# Side-chain substitutions in a minibinder against a Microbacterium tail terminator

Target sequence: MADAPANLTLDVELTTRLAEILGRVPTFAWRPQGPAYQSSEVAIFYGRILDTPDRAIAVRVYSPVDEPHLSRRRVQFHVRGRRDDIADADRLADVLFLVLDNRLRGDGIASITRTSSSQLGADKTGREERTENYLITLDNLEASS

Starting binder sequence: SEEEFDAILDYIIEEFKEEFDVDPDALEYIRKLARALWKLVPGDPELEKELLRELREEIKRLQ

Computed backbone of the complex, before any changes:
């Protein structure tokens, strides 16, 4: 049933939900079923970035903590900017921070906060990369079971 | 230019402030986000127009 509530404690559900949320940000796009992304877009990917387009953000959920009253997830965003523009990955990370940090809530998400950031340097084609790590607290779904 | 984008953004925000009872803190957040997004597309007038259109829709959702 397409209308069944998503269980965000499941990695696929949470990862997909975050990708959908990010895909609604202006300039960003989430199209896992196509059509192909344009070079002007920031493509959102599940799990890992692909070689095109240059600007990309992959979403990966990890390190689950589940207790009867509390579920937490860590999320890493792997960010790549456009070629030969060292600041471009920083611009993308800034947009993520403005959208997510202590702002995103609702529909199963109680809170999300950035916990760390790491610079990865540029790839072979001069595209700077970084990771942005967030901690998500999910609404207490156990109370409804 | 950035100055022209900022002027248009200011106009849009004031228009919504007059027509809707939108929380001033939400409008300030939208301004910050819009400027961060503009830095992704400077000098491309079609992308700047699309950005402004999408921002108008987002402000409407805040009401």
């Amino acid at each position: 049933m397409a209308d069944a509530p998503a269980n965000l404690t499941l990695d696929v559900e949470l990862t997909t939900r975050l990708a959908e949320i990010l895909g609604r940000v202006p300039t960003f796009a989430w199209r896992p079923q196509g059509p192909a992304y344009q070079s002007s877009e920031v493509a959102i990917f599940y799990g890992r970035i692909l070689d095109t387009p240059d600007r990309a953000i992959a979403v990966r959920v990890y390190s689950p903590v589940d207790e009867p009253h509390l579920s937490r997830r860590r999320v890493q965003f792997h960010v790549r900017g456009r070629r030969d523009d060292i600041a471009d990955a920083d611009r993308l990370a800034d947009v993520l921070f403005l959208v997510l940090d202590n702002r995103l809530r609702g529909d199963g998400i109680a809170s999300i906060t950035r916990t760390s950031s790491s610079q990865l340097g540029a790839d072979k084609t001069g595209r700077e990369e970084r990771t942005e790590n967030y901690l998500i607290t999910l609404d207490n779904l156990e109370a409804s079971s | 230019s950035e100055e022209e984008f900022d002027a248009i953004l200011d106009y849009i925000i004031e228009e919504f402030k007059e027509e809707f009872d939108v929380d001033p803190d939400a409008l300030e957040y939208i301004r910050k986000l819009a400027r961060a997004l503009w830095k992704l597309v400077p000098g491309d007038p079609e992308l700047e127009k699309e950005l402004l259109r999408e921002l108008r829709e987002e402000i409407k959702r805040l009401q």

The site on the Microbacterium tail terminator combines helix and loop surfaces. Its helical portion includes the nonpolar residues L92, V95, L98 and V99, alongside charged R24, D88, R91 and D94. Loops contribute V25, P26, T27, F28, S40, V42, R55 and R103.

The 63-residue starting binder meets this site with its second and third helices. On helix 2, Y29 lies against target L98 and R103 and hydrogen-bonds to the L98 backbone, while L37 contacts target P26 and V95. Binder L40 sits against target T27, R55, R91 and L92, with its backbone hydrogen-bonded to R55. On helix 3, L51 and E54 meet target P26. All structures and binding effects reported here are computed predictions rather than measurements.

## 1. L33W

Our model estimates that L33W greatly diminishes binding relative to the starting design. Binder L33, on helix 2, only grazes target V95, L98 and V99, whereas tryptophan rests against target P26. The large indole probably cannot be accommodated in the space that leucine occupies. The starting design remains the current lead.

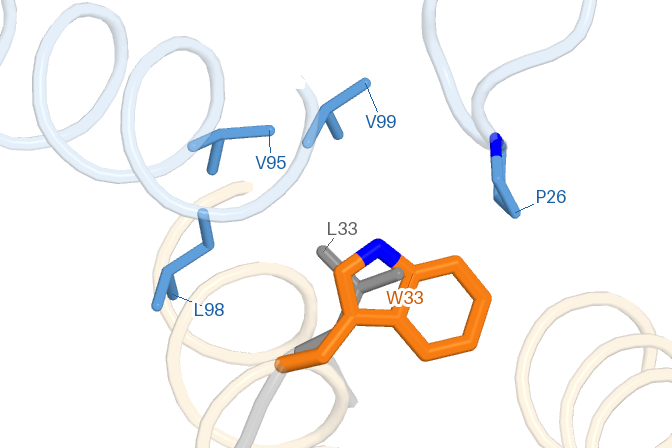
L33W with target P26, V95, L98 and V99, showing the old side chain in gray, the new one in orange and target residues in blue. Throughout, dashed lines are the polar contacts of just the one model drawn; some don't hold up in repeat predictions, and the text doesn't count them.

## 2. L47A

Model output for L47A indicates essentially unaltered binding. Binder L47, on helix 3, makes marginal contact with target S40, and alanine has no persistent partner. A leucine brushing a small polar residue appears to contribute little, and the substitution is not kept.

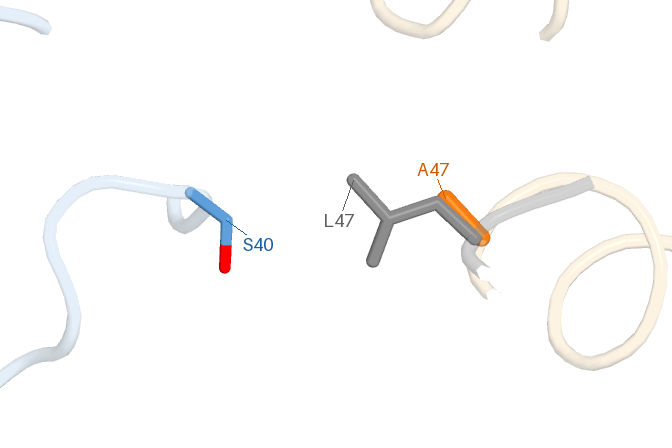
L47A beside target S40.

## 3. A36L

A36L is expected to strengthen binding. Alanine on helix 2 scarcely reaches target V95 and L98, while leucine packs against both and against D94. The longer side chain plausibly covers hydrophobic surface that a methyl group leaves exposed.

Elsewhere, binder K32 gains contact with target L98, binder L37 reaches target V25, and binder E54 hydrogen-bonds to the target T27 backbone. Binder Y29 loses its hydrogen bond, and binder L51 loosens from target P26. The A36L variant becomes the current lead.

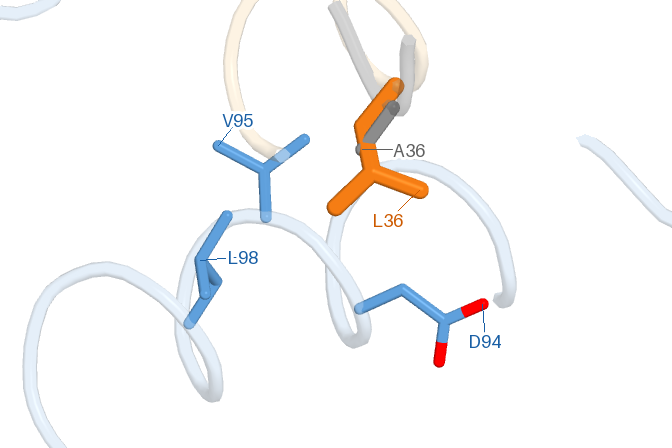
A36L with target D94, V95 and L98.

## 4. L37Y

The modelled interaction of the L37Y variant loses much of its strength against the current lead. Binder L37, on helix 2, bridges target loop residues V25 and P26 and helical V95. The tyrosine variant cannot be placed reliably on the target, so its contacts are unknown. A long, rigid ring with a polar hydroxyl may not fit this nonpolar junction, and leucine stays.

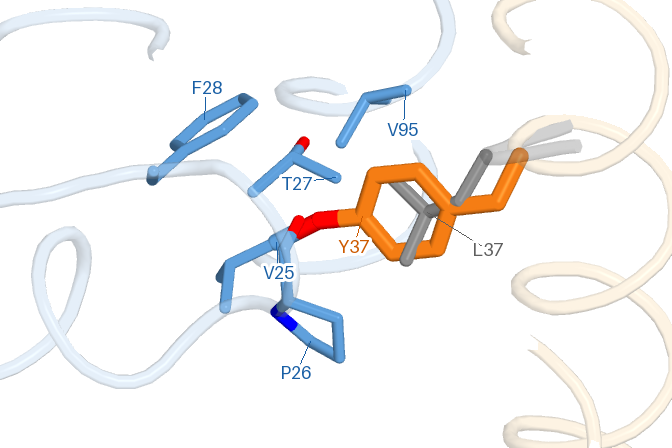
L37Y with target V25, P26, T27, F28 and V95.

## 5. L51F

If L51F is made, the binder is predicted to bind less well. In the current lead, L51 on helix 3 only skims target P26 and T27, and phenylalanine makes fuller contact with P26. Binder E58 also reaches that proline, and binder Y29 recovers its hydrogen bond. However, binder K32 and L36 both lose target L98. Closer contact at the loop seems to come at the expense of packing on the target helix, and L51 is retained.

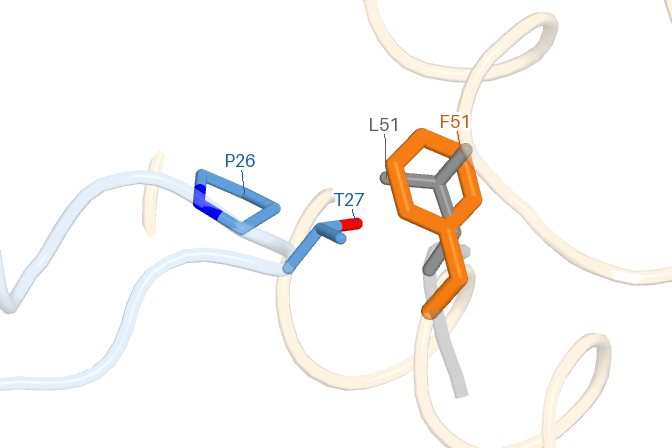
L51F beside target P26 and T27.

## 6. D6M

When D6M is introduced into the current lead, predicted binding improves. Position 6 lies on binder helix 1, where neither aspartate nor methionine makes lasting contact with the target. The contact gained is elsewhere, between binder E58 and target P26. Methionine generally favors helices more than aspartate does, so an effect through the binder's fold is possible, but the contacts do not establish a cause. A36L+D6M becomes the current lead.

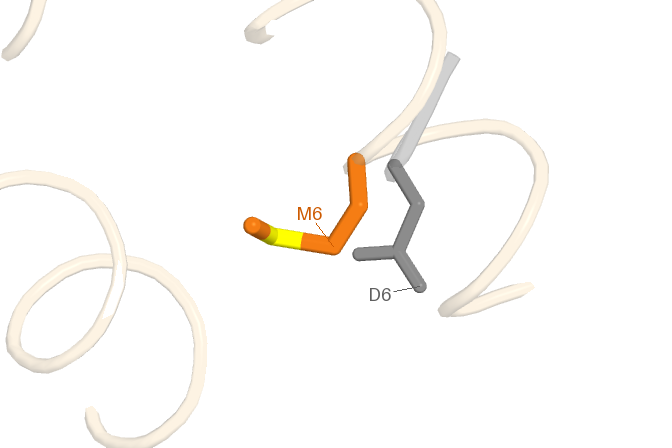
D6M, with no target residue near enough to be drawn.

## 7. L36A

Our model estimates that the reversion L36A diminishes binding. Packing against target D94, V95 and L98 shrinks to glancing contact with V95 and L98. Binder K32 and L33 also lose target L98, and binder L37 loses target V25. The return of the binder Y29 hydrogen bond, and of contact between binder L40 and target T27, apparently does not compensate. Leucine is thus favored over alanine with or without D6M, and it is kept.

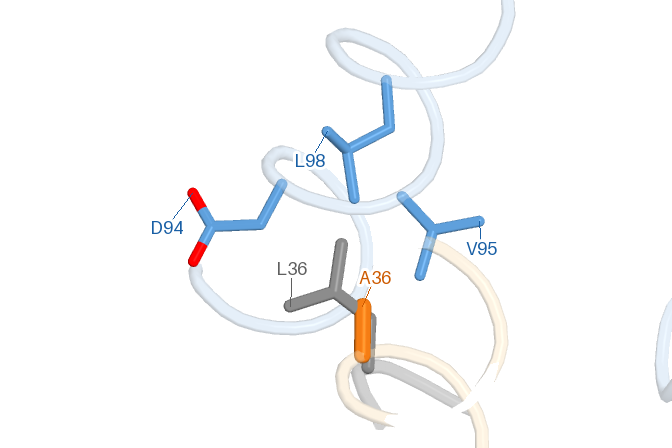
L36A with target D94, V95 and L98.

## 8. Y29F

For Y29F, model output shows about the same binding as the current lead. Phenylalanine preserves this helix 2 residue's contacts with target L98 and R103 and adds V99. The tyrosine hydroxyl therefore seems dispensable, consistent with Y29 making no hydrogen bond to the target in the current lead. With no clear gain, tyrosine stays.

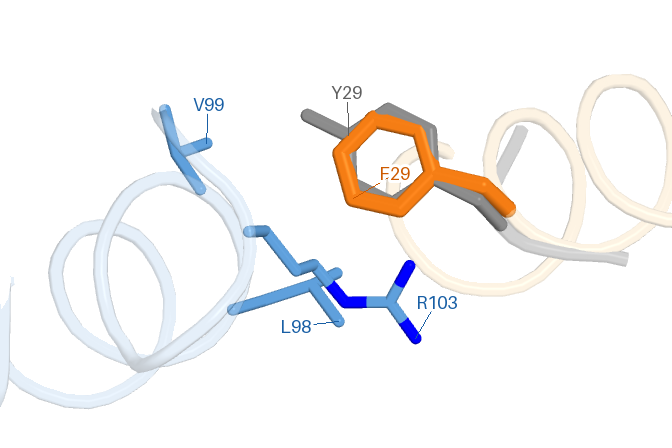
Y29F with target L98, V99 and R103.

## 9. K32R

K32R is expected to leave binding largely unchanged. Lysine and arginine at this helix 2 position both lie against target L98. Each has a positive charge at the end of a flexible hydrocarbon stem, and that stem probably supplies the contact. K32 is retained.

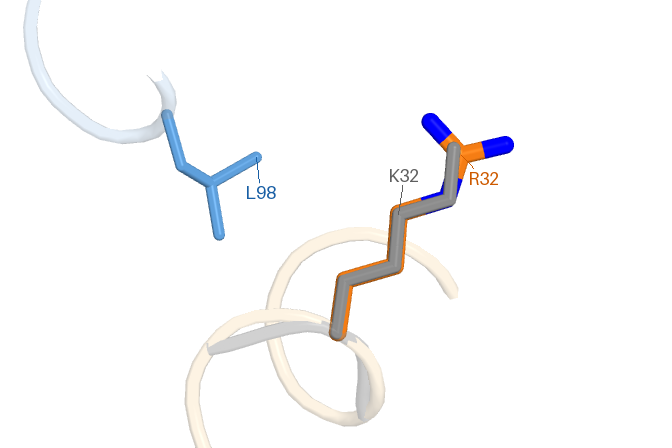
K32R beside target L98.

## 10. E54D

The computed interaction of the E54D variant roughly keeps the strength of the current lead. The shorter acid on helix 3 still contacts target P26 but gives up the hydrogen bond to the target T27 backbone. Binder E58 also loses contact with target P26. Neither interaction appears essential in this variant, which is not carried forward.

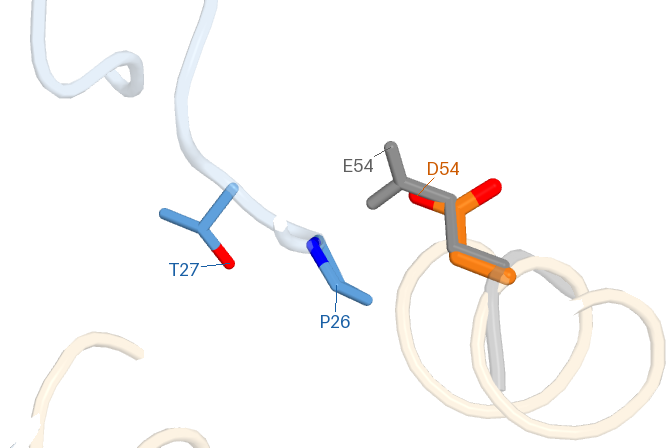
E54D with target P26 and T27.

## 11. L40I

If L40I is made, the binder is predicted to hold the target more weakly. Isoleucine on helix 2 keeps the backbone hydrogen bond to target R55 and the packing against R55, R91 and L92. Elsewhere, binder L37 loses target V25, and binder E58 loses target P26. Moving the side-chain branch closer to the backbone may change how the helix seats, even though its immediate partners are the same. L40 stays.

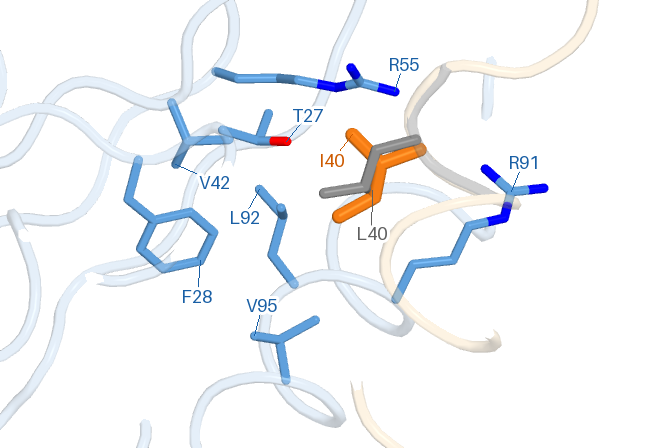
L40I among target T27, F28, V42, R55, R91, L92 and V95.

## 12. E58A

When E58A is introduced, modelled binding declines sharply. Glutamate on helix 3 rests against target P26, while alanine has no stable target contact. Binder K32 also loses target L98, although binder Y29 regains its hydrogen bond. The lost proline contact is an incomplete explanation, because E54D loses it without a clear penalty. Longer-range attraction between glutamate and nearby target R24 might contribute, but no salt bridge is seen. E58 is retained.

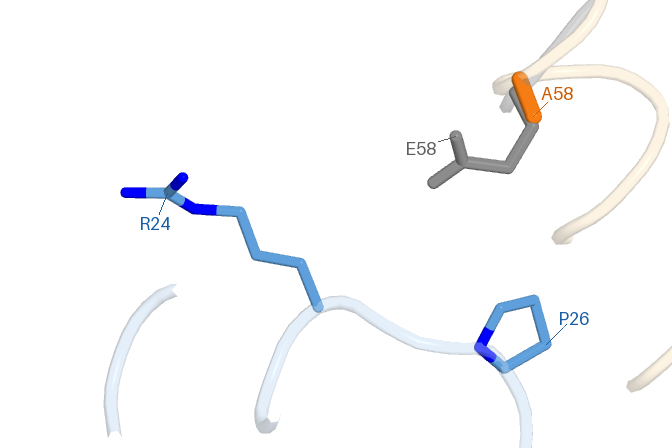
E58A with target R24 and P26.

## 13. K32V

Our model estimates that K32V reduces binding. Valine still contacts target L98, while binder E58 loses target P26, a change that does not by itself explain the result. Compared with lysine and arginine, valine is short, uncharged and less favorable in a helix, and any of these differences could matter. The current lead is unchanged.

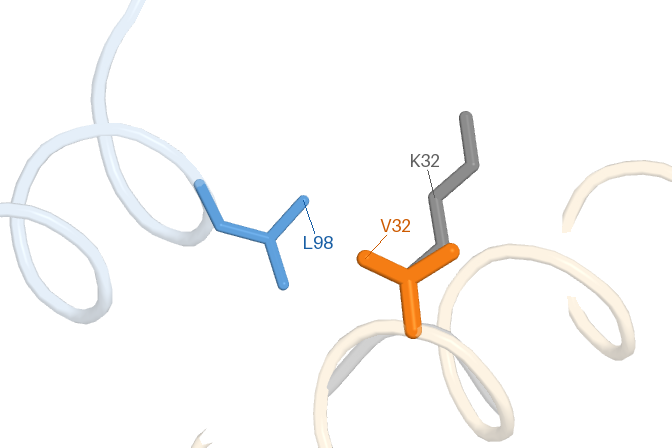
K32V beside target L98.

## 14. Y29D

Model output for Y29D indicates severely impaired binding. Aspartate forms a salt bridge with target R103 in place of the ring's packing against L98 and R103. A charge pair that competes with water is probably a poor exchange for that broad aromatic contact. The substitution is discarded.

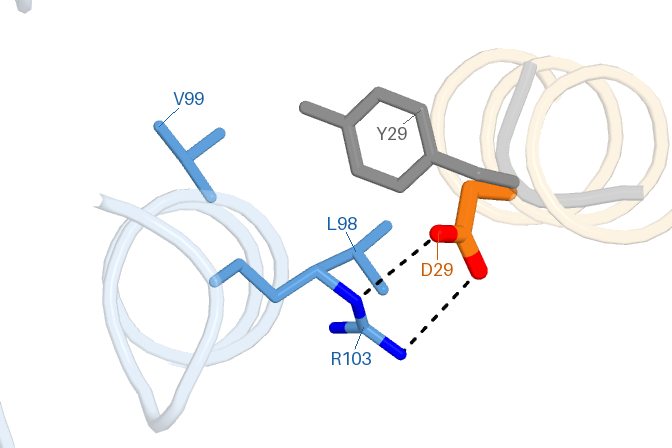
Y29D with target L98, V99 and R103.

## 15. Y29V

Y29V is expected to weaken binding. Valine touches the same target residues as tyrosine, L98 and R103, but presumably covers less of them. Taken with the neutral result for phenylalanine and the large loss for aspartate, this suggests that both size and nonpolar surface matter at binder position 29. Tyrosine is kept.

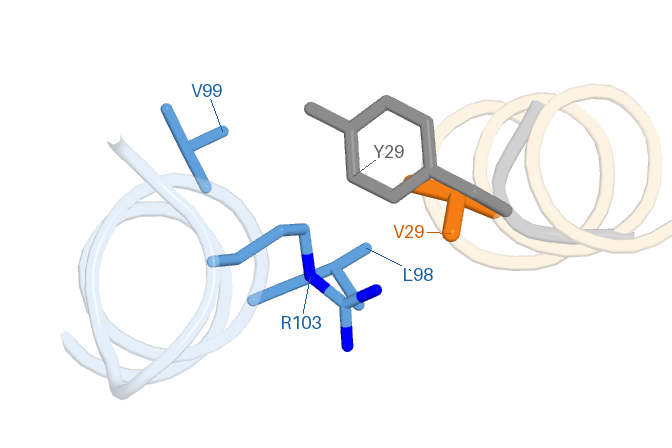
Y29V with target L98, V99 and R103.

## 16. K39W

The predicted interaction of the K39W variant loses strength against the current lead. Lysine on helix 2 only brushes target R91, and tryptophan makes similarly faint contact with R55 and R91. Binder L40 gains target T27, while binder E58 loses target P26. The added bulk appears to find no surface to bury against, though the contacts give no clear cause for the decline. K39 stays.

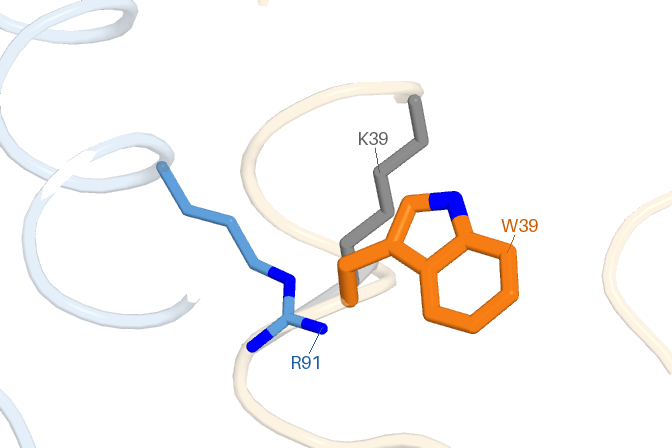
K39W beside target R91.

## 17. L37F

If L37F is made, the binder is predicted to bind far more weakly. Leucine fits against target V25, P26 and V95, whereas the phenylalanine variant yields no dependable bound arrangement. Because tyrosine behaves the same way, the likely obstacle is the size and shape of the ring rather than the hydroxyl. L37 is retained.

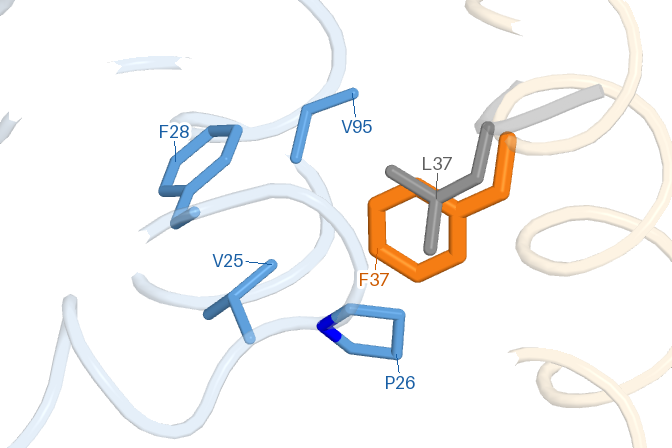
L37F with target V25, P26, F28 and V95.

## The resulting design

The best design is A36L+D6M, whose predicted binding is far better than that of the starting binder.

Final binder sequence: SEEEFMAILDYIIEEFKEEFDVDPDALEYIRKLARLLWKLVPGDPELEKELLRELREEIKRLQ

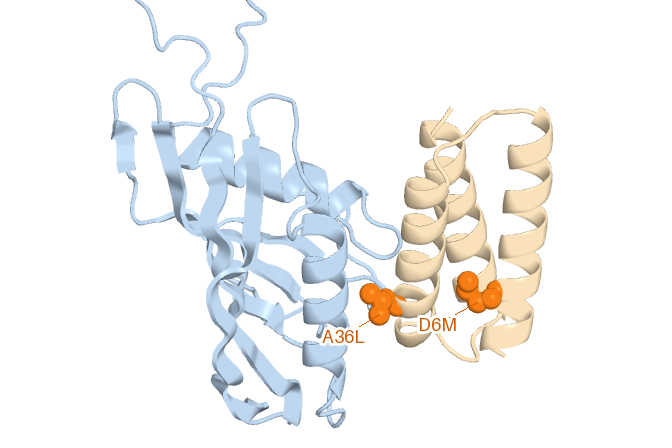
The final complex, with the target in pale blue, the binder in pale orange and the substituted side chains M6 and L36 as orange spheres.

## What the target wants from a binder

The predictions favor a closely fitted nonpolar face on binder helix 2. Leucine at position 36 covers target D94, V95 and L98. Leucine at 37 spans target V25, P26 and V95, and leucine at 40 sits against target R55, R91 and L92 while its backbone hydrogen-bonds to R55. Position 29 favors an aromatic ring, either tyrosine or phenylalanine, against target L98 and R103. Position 32 accepts a long, positively charged side chain beside target L98.

On helix 3, the predictions strongly favor glutamate over alanine at position 58, near target P26 and R24, whereas position 54 tolerates aspartate and position 47 tolerated alanine in the starting design. Away from the interface, methionine is preferred to aspartate at position 6, for reasons that remain uncertain.

The predictions argue against aromatic replacements at binder positions 33, 37, 39 and 51, most strongly at 33 and 37. They also disfavor the beta-branched residues tried at 29, 32 and 40, alanine at 36, and trading the ring at 29 for a salt bridge. Overall, they favor side chains sized to cover the target surface around V95 and L98 while the binder stays seated against the P26 loop.